Designing an antibody against Listeria kieliensis FlaR

How can an antibody grip a surface where oily side chains lie among charged ones? Burying hydrocarbon is favorable, but a polar group that loses its water needs a new partner. This is the problem posed by a site of strands, helices and a short loop on FlaR, a DNA topology modulation protein from Listeria kieliensis.

Target sequence: MMKIWMIGSVASGKTTLARKWQQELGIPYFELDIFVHGPKEDRFKRSKKEQWHEIKEMDKAGNWIVEGTYRESYHDLFRLADWVIFLDPPLALRKKRIWRRYLKQKWGLEKSHYSSNLKMLQAMYRWTKAFEKNRPAFLEMLERDSNHYICIQDETELEPLLEHLKDSLSKKMTEKD

Starting antibody Fv: VH: QVQLVQSGAEVKKPGSSVKVSCKASGGTISSSRFSWVRQAPGQGLEWMGWINSSIGTTNYAQKFQGRVIITADESSNTAYMELNSLKSEDTAVYYCAKNVPDTIRGLNIYGNPGKIIWGQGTMVTVSS VL: DIVLTQTPLSLPVSLGDQASISCRSSQSLLSSSGITRLHWYLQKPGQSPKLLIYKVSNRASGVPDRFSGSGSGTDFTLKISRVEAEDLGVYFCSQDDEDLRVTFGAGTKLELK

Modelled complex:
Amino acid sequence: MMKIWMIGSVASGKTTLARKWQQELGIPYFELDIFVHGPKEDRFKRSKKEQWHEIKEMDKAGNWIVEGTYRESYHDLFRLADWVIFLDPPLALRKKRIWRRYLKQKWGLEKSHYSSNLKMLQAMYRWTKAFEKNRPAFLEMLERDSNHYICIQDETELEPLLEHLKDSLSKKMTEKD
Amino acid sequence: QVQLVQSGAEVKKPGSSVKVSCKASGGTISSSRFSWVRQAPGQGLEWMGWINSSIGTTNYAQKFQGRVIITADESSNTAYMELNSLKSEDTAVYYCAKNVPDTIRGLNIYGNPGKIIWGQGTMVTVSS
Amino acid sequence: DIVLTQTPLSLPVSLGDQASISCRSSQSLLSSSGITRLHWYLQKPGQSPKLLIYKVSNRASGVPDRFSGSGSGTDFTLKISRVEAEDLGVYFCSQDDEDLRVTFGAGTKLELK
Repeated sequence: MMKIWMIGSVASGKTTLARKWQQELGIPYFELDIFVHGPKEDRFKRSKKEQWHEIKEMDKAGNWIVEGTYRESYHDLFRLADWVIFLDPPLALRKKRIWRRYLKQKWGLEKSHYSSNLKMLQAMYRWTKAFEKNRPAFLEMLERDSNHYICIQDETELEPLLEHLKDSLSKKMTEKD
Repeated sequence: QVQLVQSGAEVKKPGSSVKVSCKASGGTISSSRFSWVRQAPGQGLEWMGWINSSIGTTNYAQKFQGRVIITADESSNTAYMELNSLKSEDTAVYYCAKNVPDTIRGLNIYGNPGKIIWGQGTMVTVSS
Repeated sequence: DIVLTQTPLSLPVSLGDQASISCRSSQSLLSSSGITRLHWYLQKPGQSPKLLIYKVSNRASGVPDRFSGSGSGTDFTLKISRVEAEDLGVYFCSQDDEDLRVTFGAGTKLELK
């Protein structure tokens, strides 16, 4: 079973990693933010029950990668995930990425569903600060509630796991054939 | 490889205190839980409490509440268990235990309780 | 606190026998996250305990596949498909709750007839 939750703060690189792994493993990729708000930026936040319905629909795929920050509304996702990957690059690097993302969006160099105004930049730094304040409780939750978890600072550290999972998929495809 | 080395055996009088040390060394050492478990001669295992050395929080078994103090020194990777107001019933082997990560091709994998390492035990004898 | 009751307390066997050890908890061990933290240890004379099975059915690293765990809710079983001399000793079940408080069963002594 290959049910993977890639988790991290804003600008941790989780989206980039999830898309790479989708391509390399050939399994479905999902964004938790879309389950929370739907495909359109202007939609109202879904209820906990509605979010859980979307997650159960995702789980019908059998194997999946989902990425997103932690929210209490889908805490039960820990029951489904075989692997939780906490992507935790250094704080200074995450702050730099937030700033670069703001600059790219301001110059029209990157797609974005968020305003590139100063208000959004300030929100991203606030979210980063809040995450660091709650880090001890978050790590305790991973220890308590995840089946298996991995903490990494750089996505290249995951190459051994990616190779291991590829080997597992090759074995299953051979056995089916 | 991570090893847990405990302080040596002690003989104590009733009413006194004992402080047992447990030093973690070698391998990957994390700021994770140190647990203390005792075993009276011919008896089963009895959990005493733990400390999360990175946060400093502790949790004690109800039986030992008020008598046990578990501390840690992060700089030396050492945990301590102090048991006060000793009685003859406290005669036991005292173990420390610590979760360490498992590995896949060198990558650390965490999960409770993935891989547990136990100290060698410390015999504490309480006699008049 | 959660009480774990092991049966039997003593299990005489011959080498090559199948052995089965039961652990029953005073309340369900199913956590709010759907994880059951019920574990099995083996302690040989003069040694520290060694983890065999974690979270009901997962074998710890280096544990032979003749050891298996099963169960749910309040009833759990450790099975040894073919007992070997190195398997003799005392087996303990253990649980940790959502506050990570730990309890142990009283132990089951696996010994030769």

All structures and binding outcomes here come from computation, and none from experiment. HC and LC mark the antibody's heavy and light chains, each numbered sequentially, and residues with neither label belong to the target. Each candidate is built on the running best and compared with it.

What follows from HC isoleucine 104 to histidine, HC asparagine 108 to valine and LC glycine 34 to valine?

Prediction: The candidate ranks worse, and the start remains the running best. HC Ile104, in CDR-H3, lies against Trp83 and His164, while HC Asn108 grazes Tyr149 and Ile150, and LC Gly34 grazes Arg79. Polar histidine may suit that packing less well, but the new structure is too uncertain to tell.

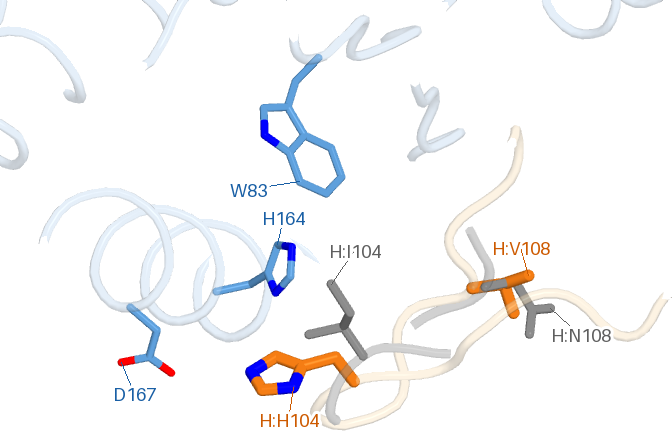
HC isoleucine 104 to histidine and asparagine 108 to valine near Trp83, His164 and Asp167, with old side chains gray, new ones orange and target residues blue. The close-ups each come from a single predicted structure, whose polar contacts are dashed; a bond that most other predictions lack is treated as absent in the text.

What about HC isoleucine 109 to valine, HC asparagine 112 to lysine and LC glycine 34 to asparagine?

Prediction: The ranking is about level, so nothing is kept. HC Val109 preserves isoleucine's contacts with Trp83, His148 and Ile150, suggesting that a smaller branched group suffices. HC 112 shifts from Glu143 to His148, and LC Asn34 settles against Arg79.

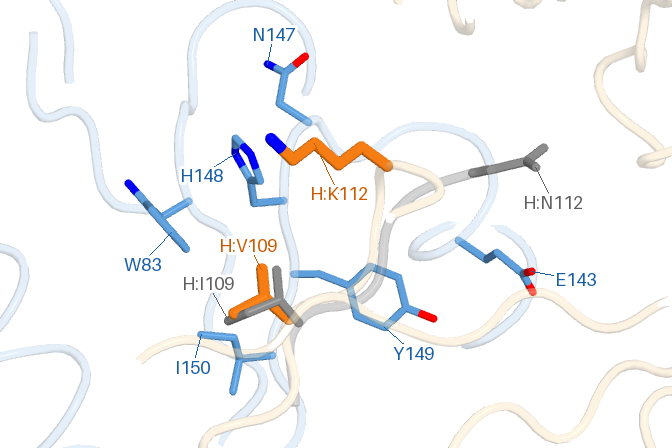
HC isoleucine 109 to valine and asparagine 112 to lysine, with Trp83, Glu143, His148 and Ile150.

How do HC isoleucine 104 to alanine, HC tyrosine 110 to lysine and LC isoleucine 35 to lysine fare?

Prediction: The effect is negative, and the edits are dropped. HC Tyr110 rests on Tyr149 and pairs backbones with it, while LC Ile35 covers Asp145 and Ser146. Losing these shapes and HC Ile104 plausibly costs packing, though no reliable arrangement emerges.

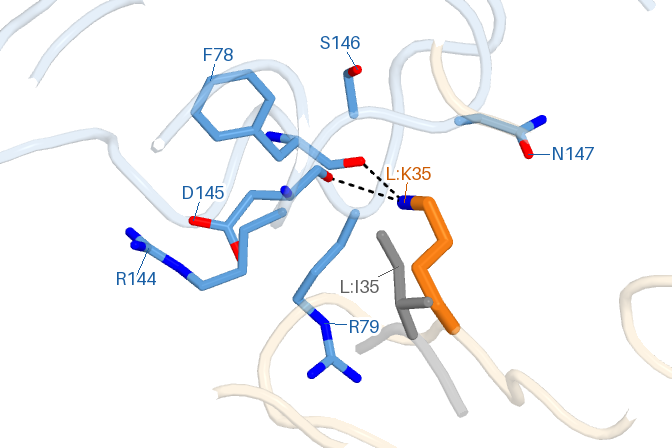
LC isoleucine 35 to lysine, with Arg79, Asp145 and Ser146.

What comes of HC serine 54 to asparagine, threonine 57 to lysine and lysine 115 to phenylalanine?

Prediction: This candidate scores above the start and becomes the running best. None of these CDR-H2 and CDR-H3 positions touches the target consistently, before or after, so the contacts leave the gain unexplained.

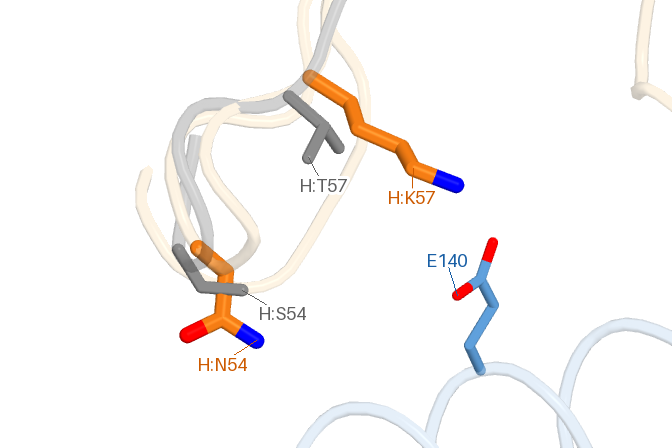
HC threonine 57 to lysine and serine 54 to asparagine, with Glu140.

What happens with HC leucine 107 to tyrosine, LC serine 32 to isoleucine and LC arginine 37 to lysine?

Prediction: The set greatly destabilizes the modelled complex and is discarded, with no dependable structure to inspect. In the running best, HC Leu107 meets Ile150, LC Ser32 hydrogen-bonds to Arg79 through its backbone, and LC Arg37 bonds to the Arg144 backbone. Tyrosine may be too bulky, or lysine too short.

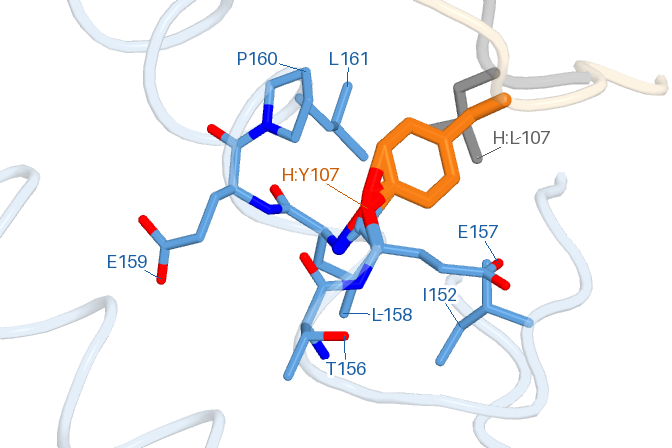
HC leucine 107 to tyrosine, with Ile152, Leu158, Pro160 and Leu161.

Where do HC arginine 105 to tyrosine, leucine 107 to valine and isoleucine 109 to valine lead?

Prediction: The effect is roughly neutral, and the running best stands. HC 105 trades salt bridges with Glu163 and Asp167 for contact with Pro160 and Leu161 and a hydrogen bond to His164. Both valines still reach Ile150, while HC Ile104 loses Trp83 and His164. Gains and losses may cancel.

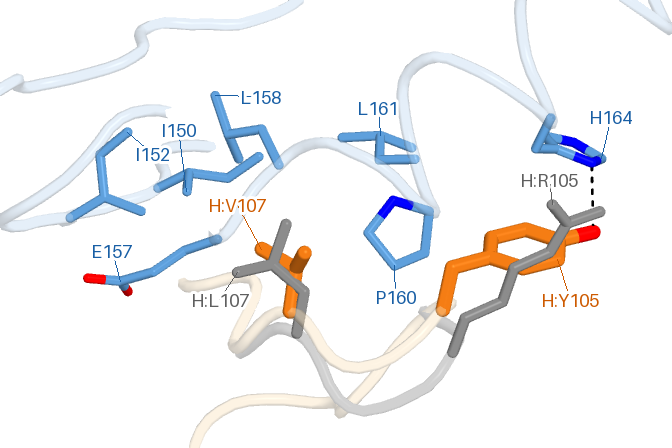
HC arginine 105 to tyrosine and leucine 107 to valine, with Ile150, Leu158, Pro160 and His164.

What of HC isoleucine 109 to leucine, LC arginine 37 to tyrosine and LC tyrosine 54 to isoleucine?

Prediction: The candidate ranks far worse and is set aside. LC Tyr37 keeps the Arg144 backbone bond and adds one to Asp145. However, His148 loses both its packing with HC 109 and its hydrogen bond with framework residue LC 54, and LC Ser33 releases Asp145. These losses may outweigh the gain.

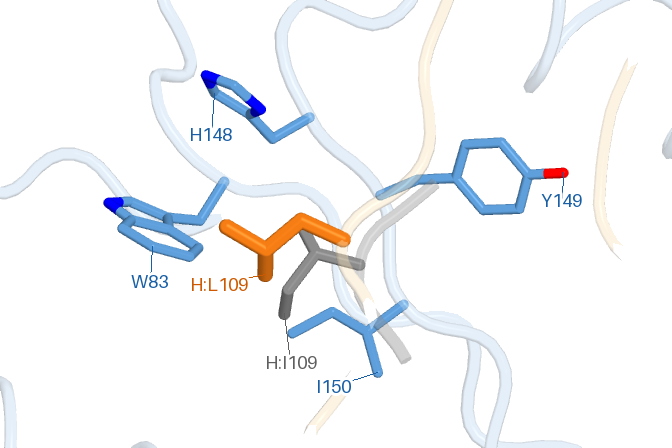
HC isoleucine 109 to leucine, with Trp83, His148, Tyr149 and Ile150.

How does the complex respond to LC serine 31 to arginine, arginine 37 to isoleucine and lysine 55 to proline?

Prediction: The candidate scores below the running best and goes no further. LC Arg31 takes over the Arg144 backbone bond from LC 37, but nothing replaces LC Lys55's bonds to the backbone of Ser146 and Asn147. Proline has no donor to offer, which may explain part of the loss.

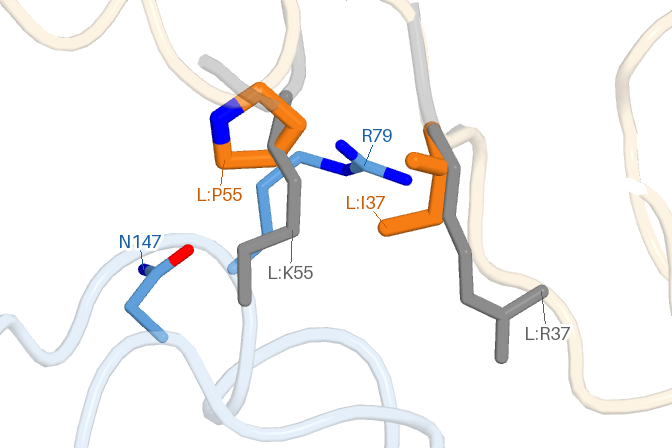
LC lysine 55 to proline and arginine 37 to isoleucine, with Arg79 and Asn147, the old binder overlaid on the new pose.

What do HC lysine 57 to threonine and asparagine 99 to arginine do?

Prediction: The ranking hardly moves, and neither is kept. Both positions lack lasting target contacts before and after. Since this undoes an earlier edit, HC Lys57 may not be essential, although the new arginine could mask its loss.

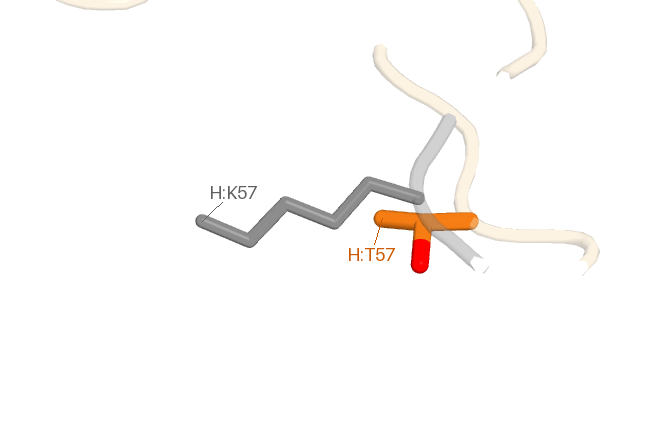
HC lysine 57 to threonine, with no target residue close enough to draw.

And LC serine 33 to arginine with glycine 34 to serine?

Prediction: The result is about even, leaving the running best unchanged. In CDR-L1, LC 33 gives up Asp145 for a salt bridge to Glu72 and a hydrogen bond to His75, while LC Ser34 moves against Asp145. Repulsion from nearby Lys48 may offset the new bonds.

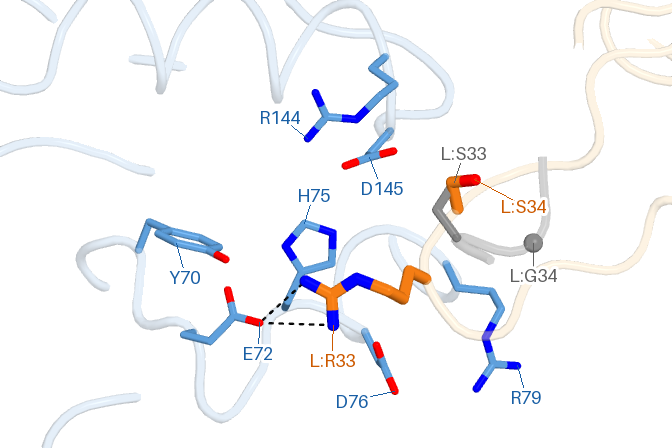
LC serine 33 to arginine and glycine 34 to serine, with Glu72, His75 and Asp145.

What results from HC glycine 111 to alanine and LC aspartate 99 to serine?

Prediction: The effect is positive, and both enter the running best. Where glycine only skims Glu143, Asn147 and Tyr149, alanine rests against His148. LC 99 makes no persistent contact either way, though shedding negative charge may suit this acidic site. Other contacts shift too, with HC Arg33 meeting Glu143, so the credit cannot be assigned.

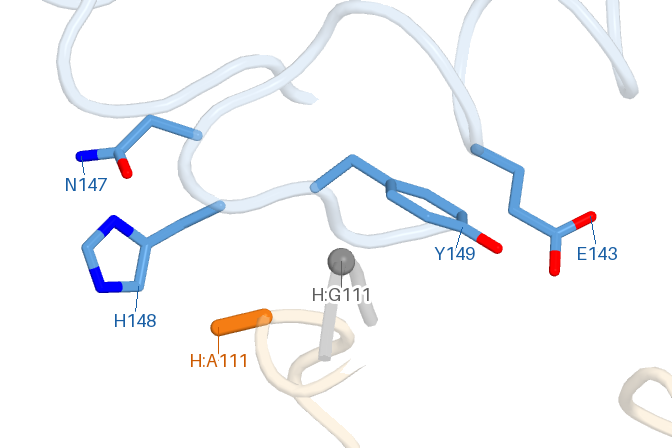
HC glycine 111 to alanine, with Glu143, Asn147, His148 and Tyr149.

How do HC asparagine 52 to arginine and leucine 107 to aspartate compare?

Prediction: They score far below the running best and are dropped. HC Asn52 only brushes Glu143, whereas HC Leu107 nestles among Ile150, Leu158 and Leu161. Burying a carboxylate there is probably costly, though the candidate's placement is too uncertain to confirm it.

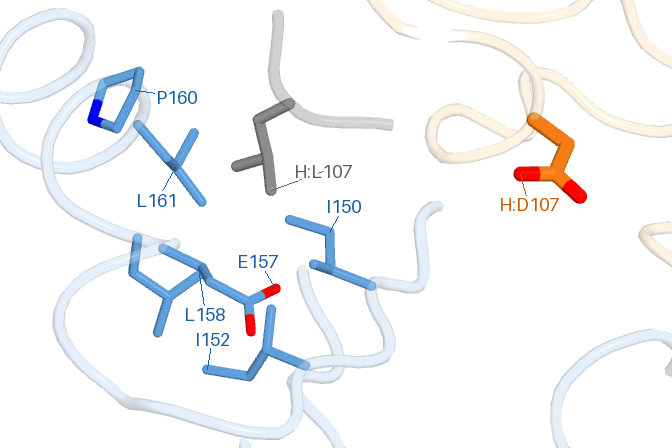
HC leucine 107 to aspartate, placed on the earlier pose beside Ile150, Leu158 and Leu161.

What follows from HC arginine 105 to proline, HC asparagine 108 to methionine and LC serine 31 to tyrosine?

Prediction: The effect is strongly negative, and none is retained. HC 105 loses its Asp167 salt bridge and most contact with Pro160, HC 108 leaves Ile150, and LC 31 still only grazes Arg79. LC bonds to Asp145 and Asn147 also vanish. Since tyrosine at HC 105 is tolerated without salt bridges, proline's backbone constraint may matter more than the lost charge.

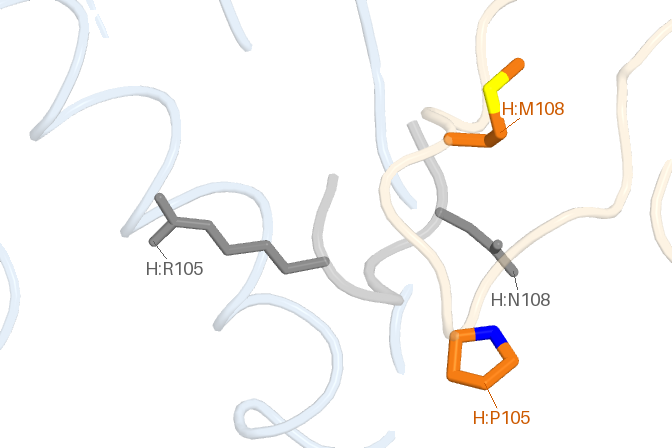
HC arginine 105 to proline and asparagine 108 to methionine, with no target residue close enough to draw.

What about HC alanine 111 to leucine and LC serine 32 to tyrosine?

Prediction: The pair ranks far worse and is discarded. HC Leu111 still touches His148, and LC Tyr32 keeps its Arg79 bond while reaching His75. Yet LC Ser33 loses its bond to the Asp145 backbone and LC Lys55 its bond to Asn147, suggesting that added bulk displaces the light chain.

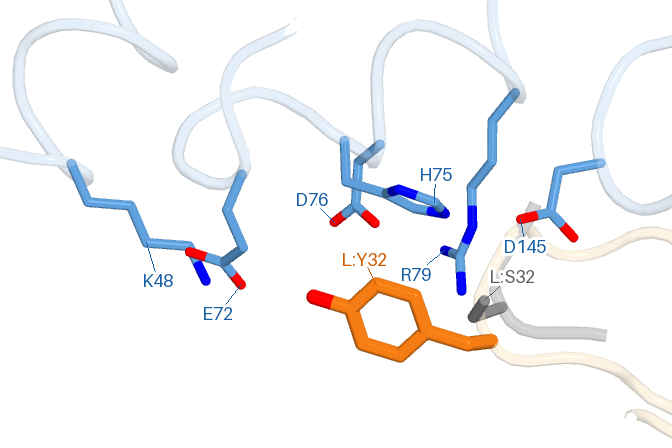
LC serine 32 to tyrosine, with His75, Arg79 and Asp145.

What happens with HC serine 32 to glycine, HC isoleucine 116 to threonine and LC leucine 30 to valine?

Prediction: The edits stabilize the modelled complex and join the running best. These loop positions have no regular target contact in either form. An effect on loop shape is possible, but the contacts give no explanation.

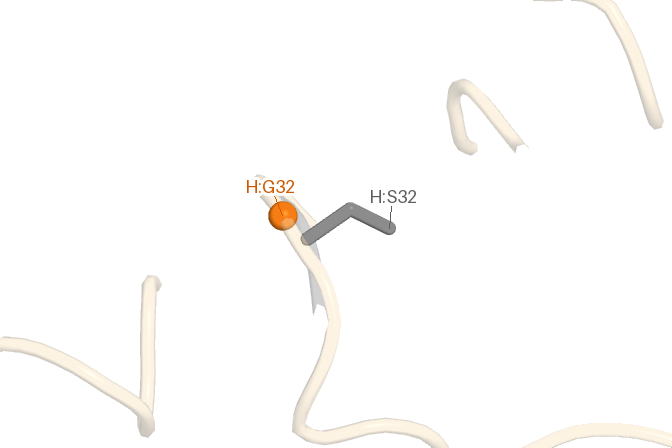
HC serine 32 to glycine, with no target residue close enough to draw.

How do LC arginine 37 to tryptophan and glutamate 98 to tryptophan fare?

Prediction: The candidate scores far below the running best and is not kept. Both rings lean on Arg144, and LC 98 no longer holds a negative charge near Asp145. But the Arg144 backbone bond disappears, as do HC Arg33's salt bridge with Glu143 and HC Lys57's contact with Glu140. Aromatic packing apparently fails to compensate.

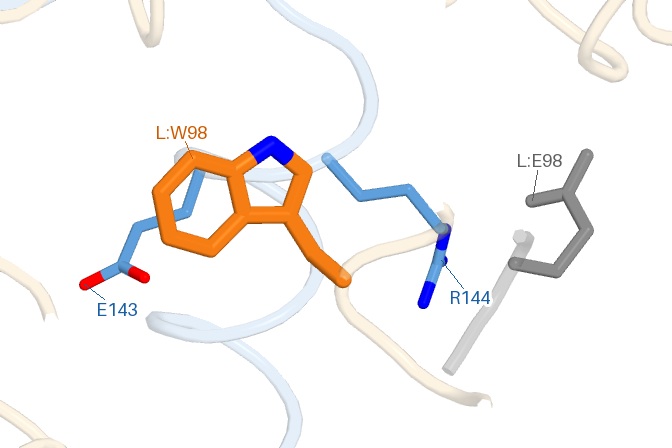
LC glutamate 98 to tryptophan, with Glu143 and Arg144, the old binder overlaid on the new pose.

The best design overall carries HC Gly32, Asn54, Lys57, Ala111, Phe115 and Thr116, with LC Val30 and Ser99. It ranks far better than the start, and its interface is predicted with confidence.

Final sequence: VH: QVQLVQSGAEVKKPGSSVKVSCKASGGTISSGRFSWVRQAPGQGLEWMGWINSNIGKTNYAQKFQGRVIITADESSNTAYMELNSLKSEDTAVYYCAKNVPDTIRGLNIYANPGFTIWGQGTMVTVSS VL: DIVLTQTPLSLPVSLGDQASISCRSSQSLVSSSGITRLHWYLQKPGQSPKLLIYKVSNRASGVPDRFSGSGSGTDFTLKISRVEAEDLGVYFCSQDDESLRVTFGAGTKLELK

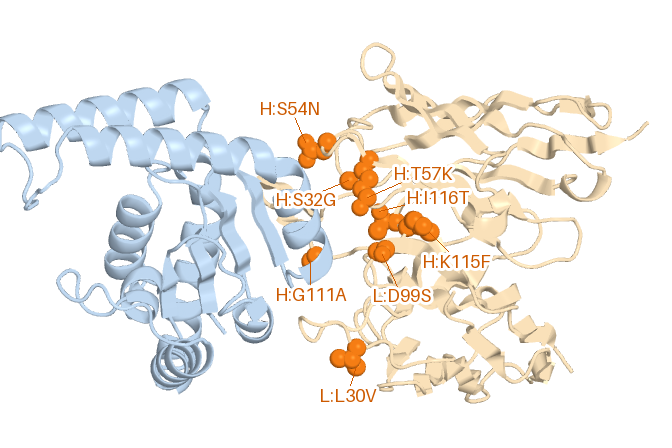
The final complex, target pale blue and binder pale orange, with side chains that differ from the start as orange spheres.

What does this target want? The predictions favor branched hydrocarbon at HC 107, against Ile150, Leu158 and Leu161, and at HC 109, against Trp83 and Ile150. Beside them, HC Tyr110 pairs with Tyr149 and small HC Ala111 meets His148. HC Ile104 and Arg105 cover Pro160, and HC Ile55 covers Pro136, Leu139 and Glu140.

Around this core, they favor positive charges and hydrogen-bond donors. In the final model, HC Arg33 pairs with Glu143 and HC Lys57 with Glu140, while LC Ser32, Ser33, Arg37 and Lys55 bond to Arg79, Asp145, Arg144 and Asn147, respectively.

The predictions argue against charge or a ring at HC 107, proline at HC 105 or LC 55, bulk at HC 111 or LC 32, and replacing HC Ile104 or LC Arg37. Because every candidate combines edits, each warning is an inference.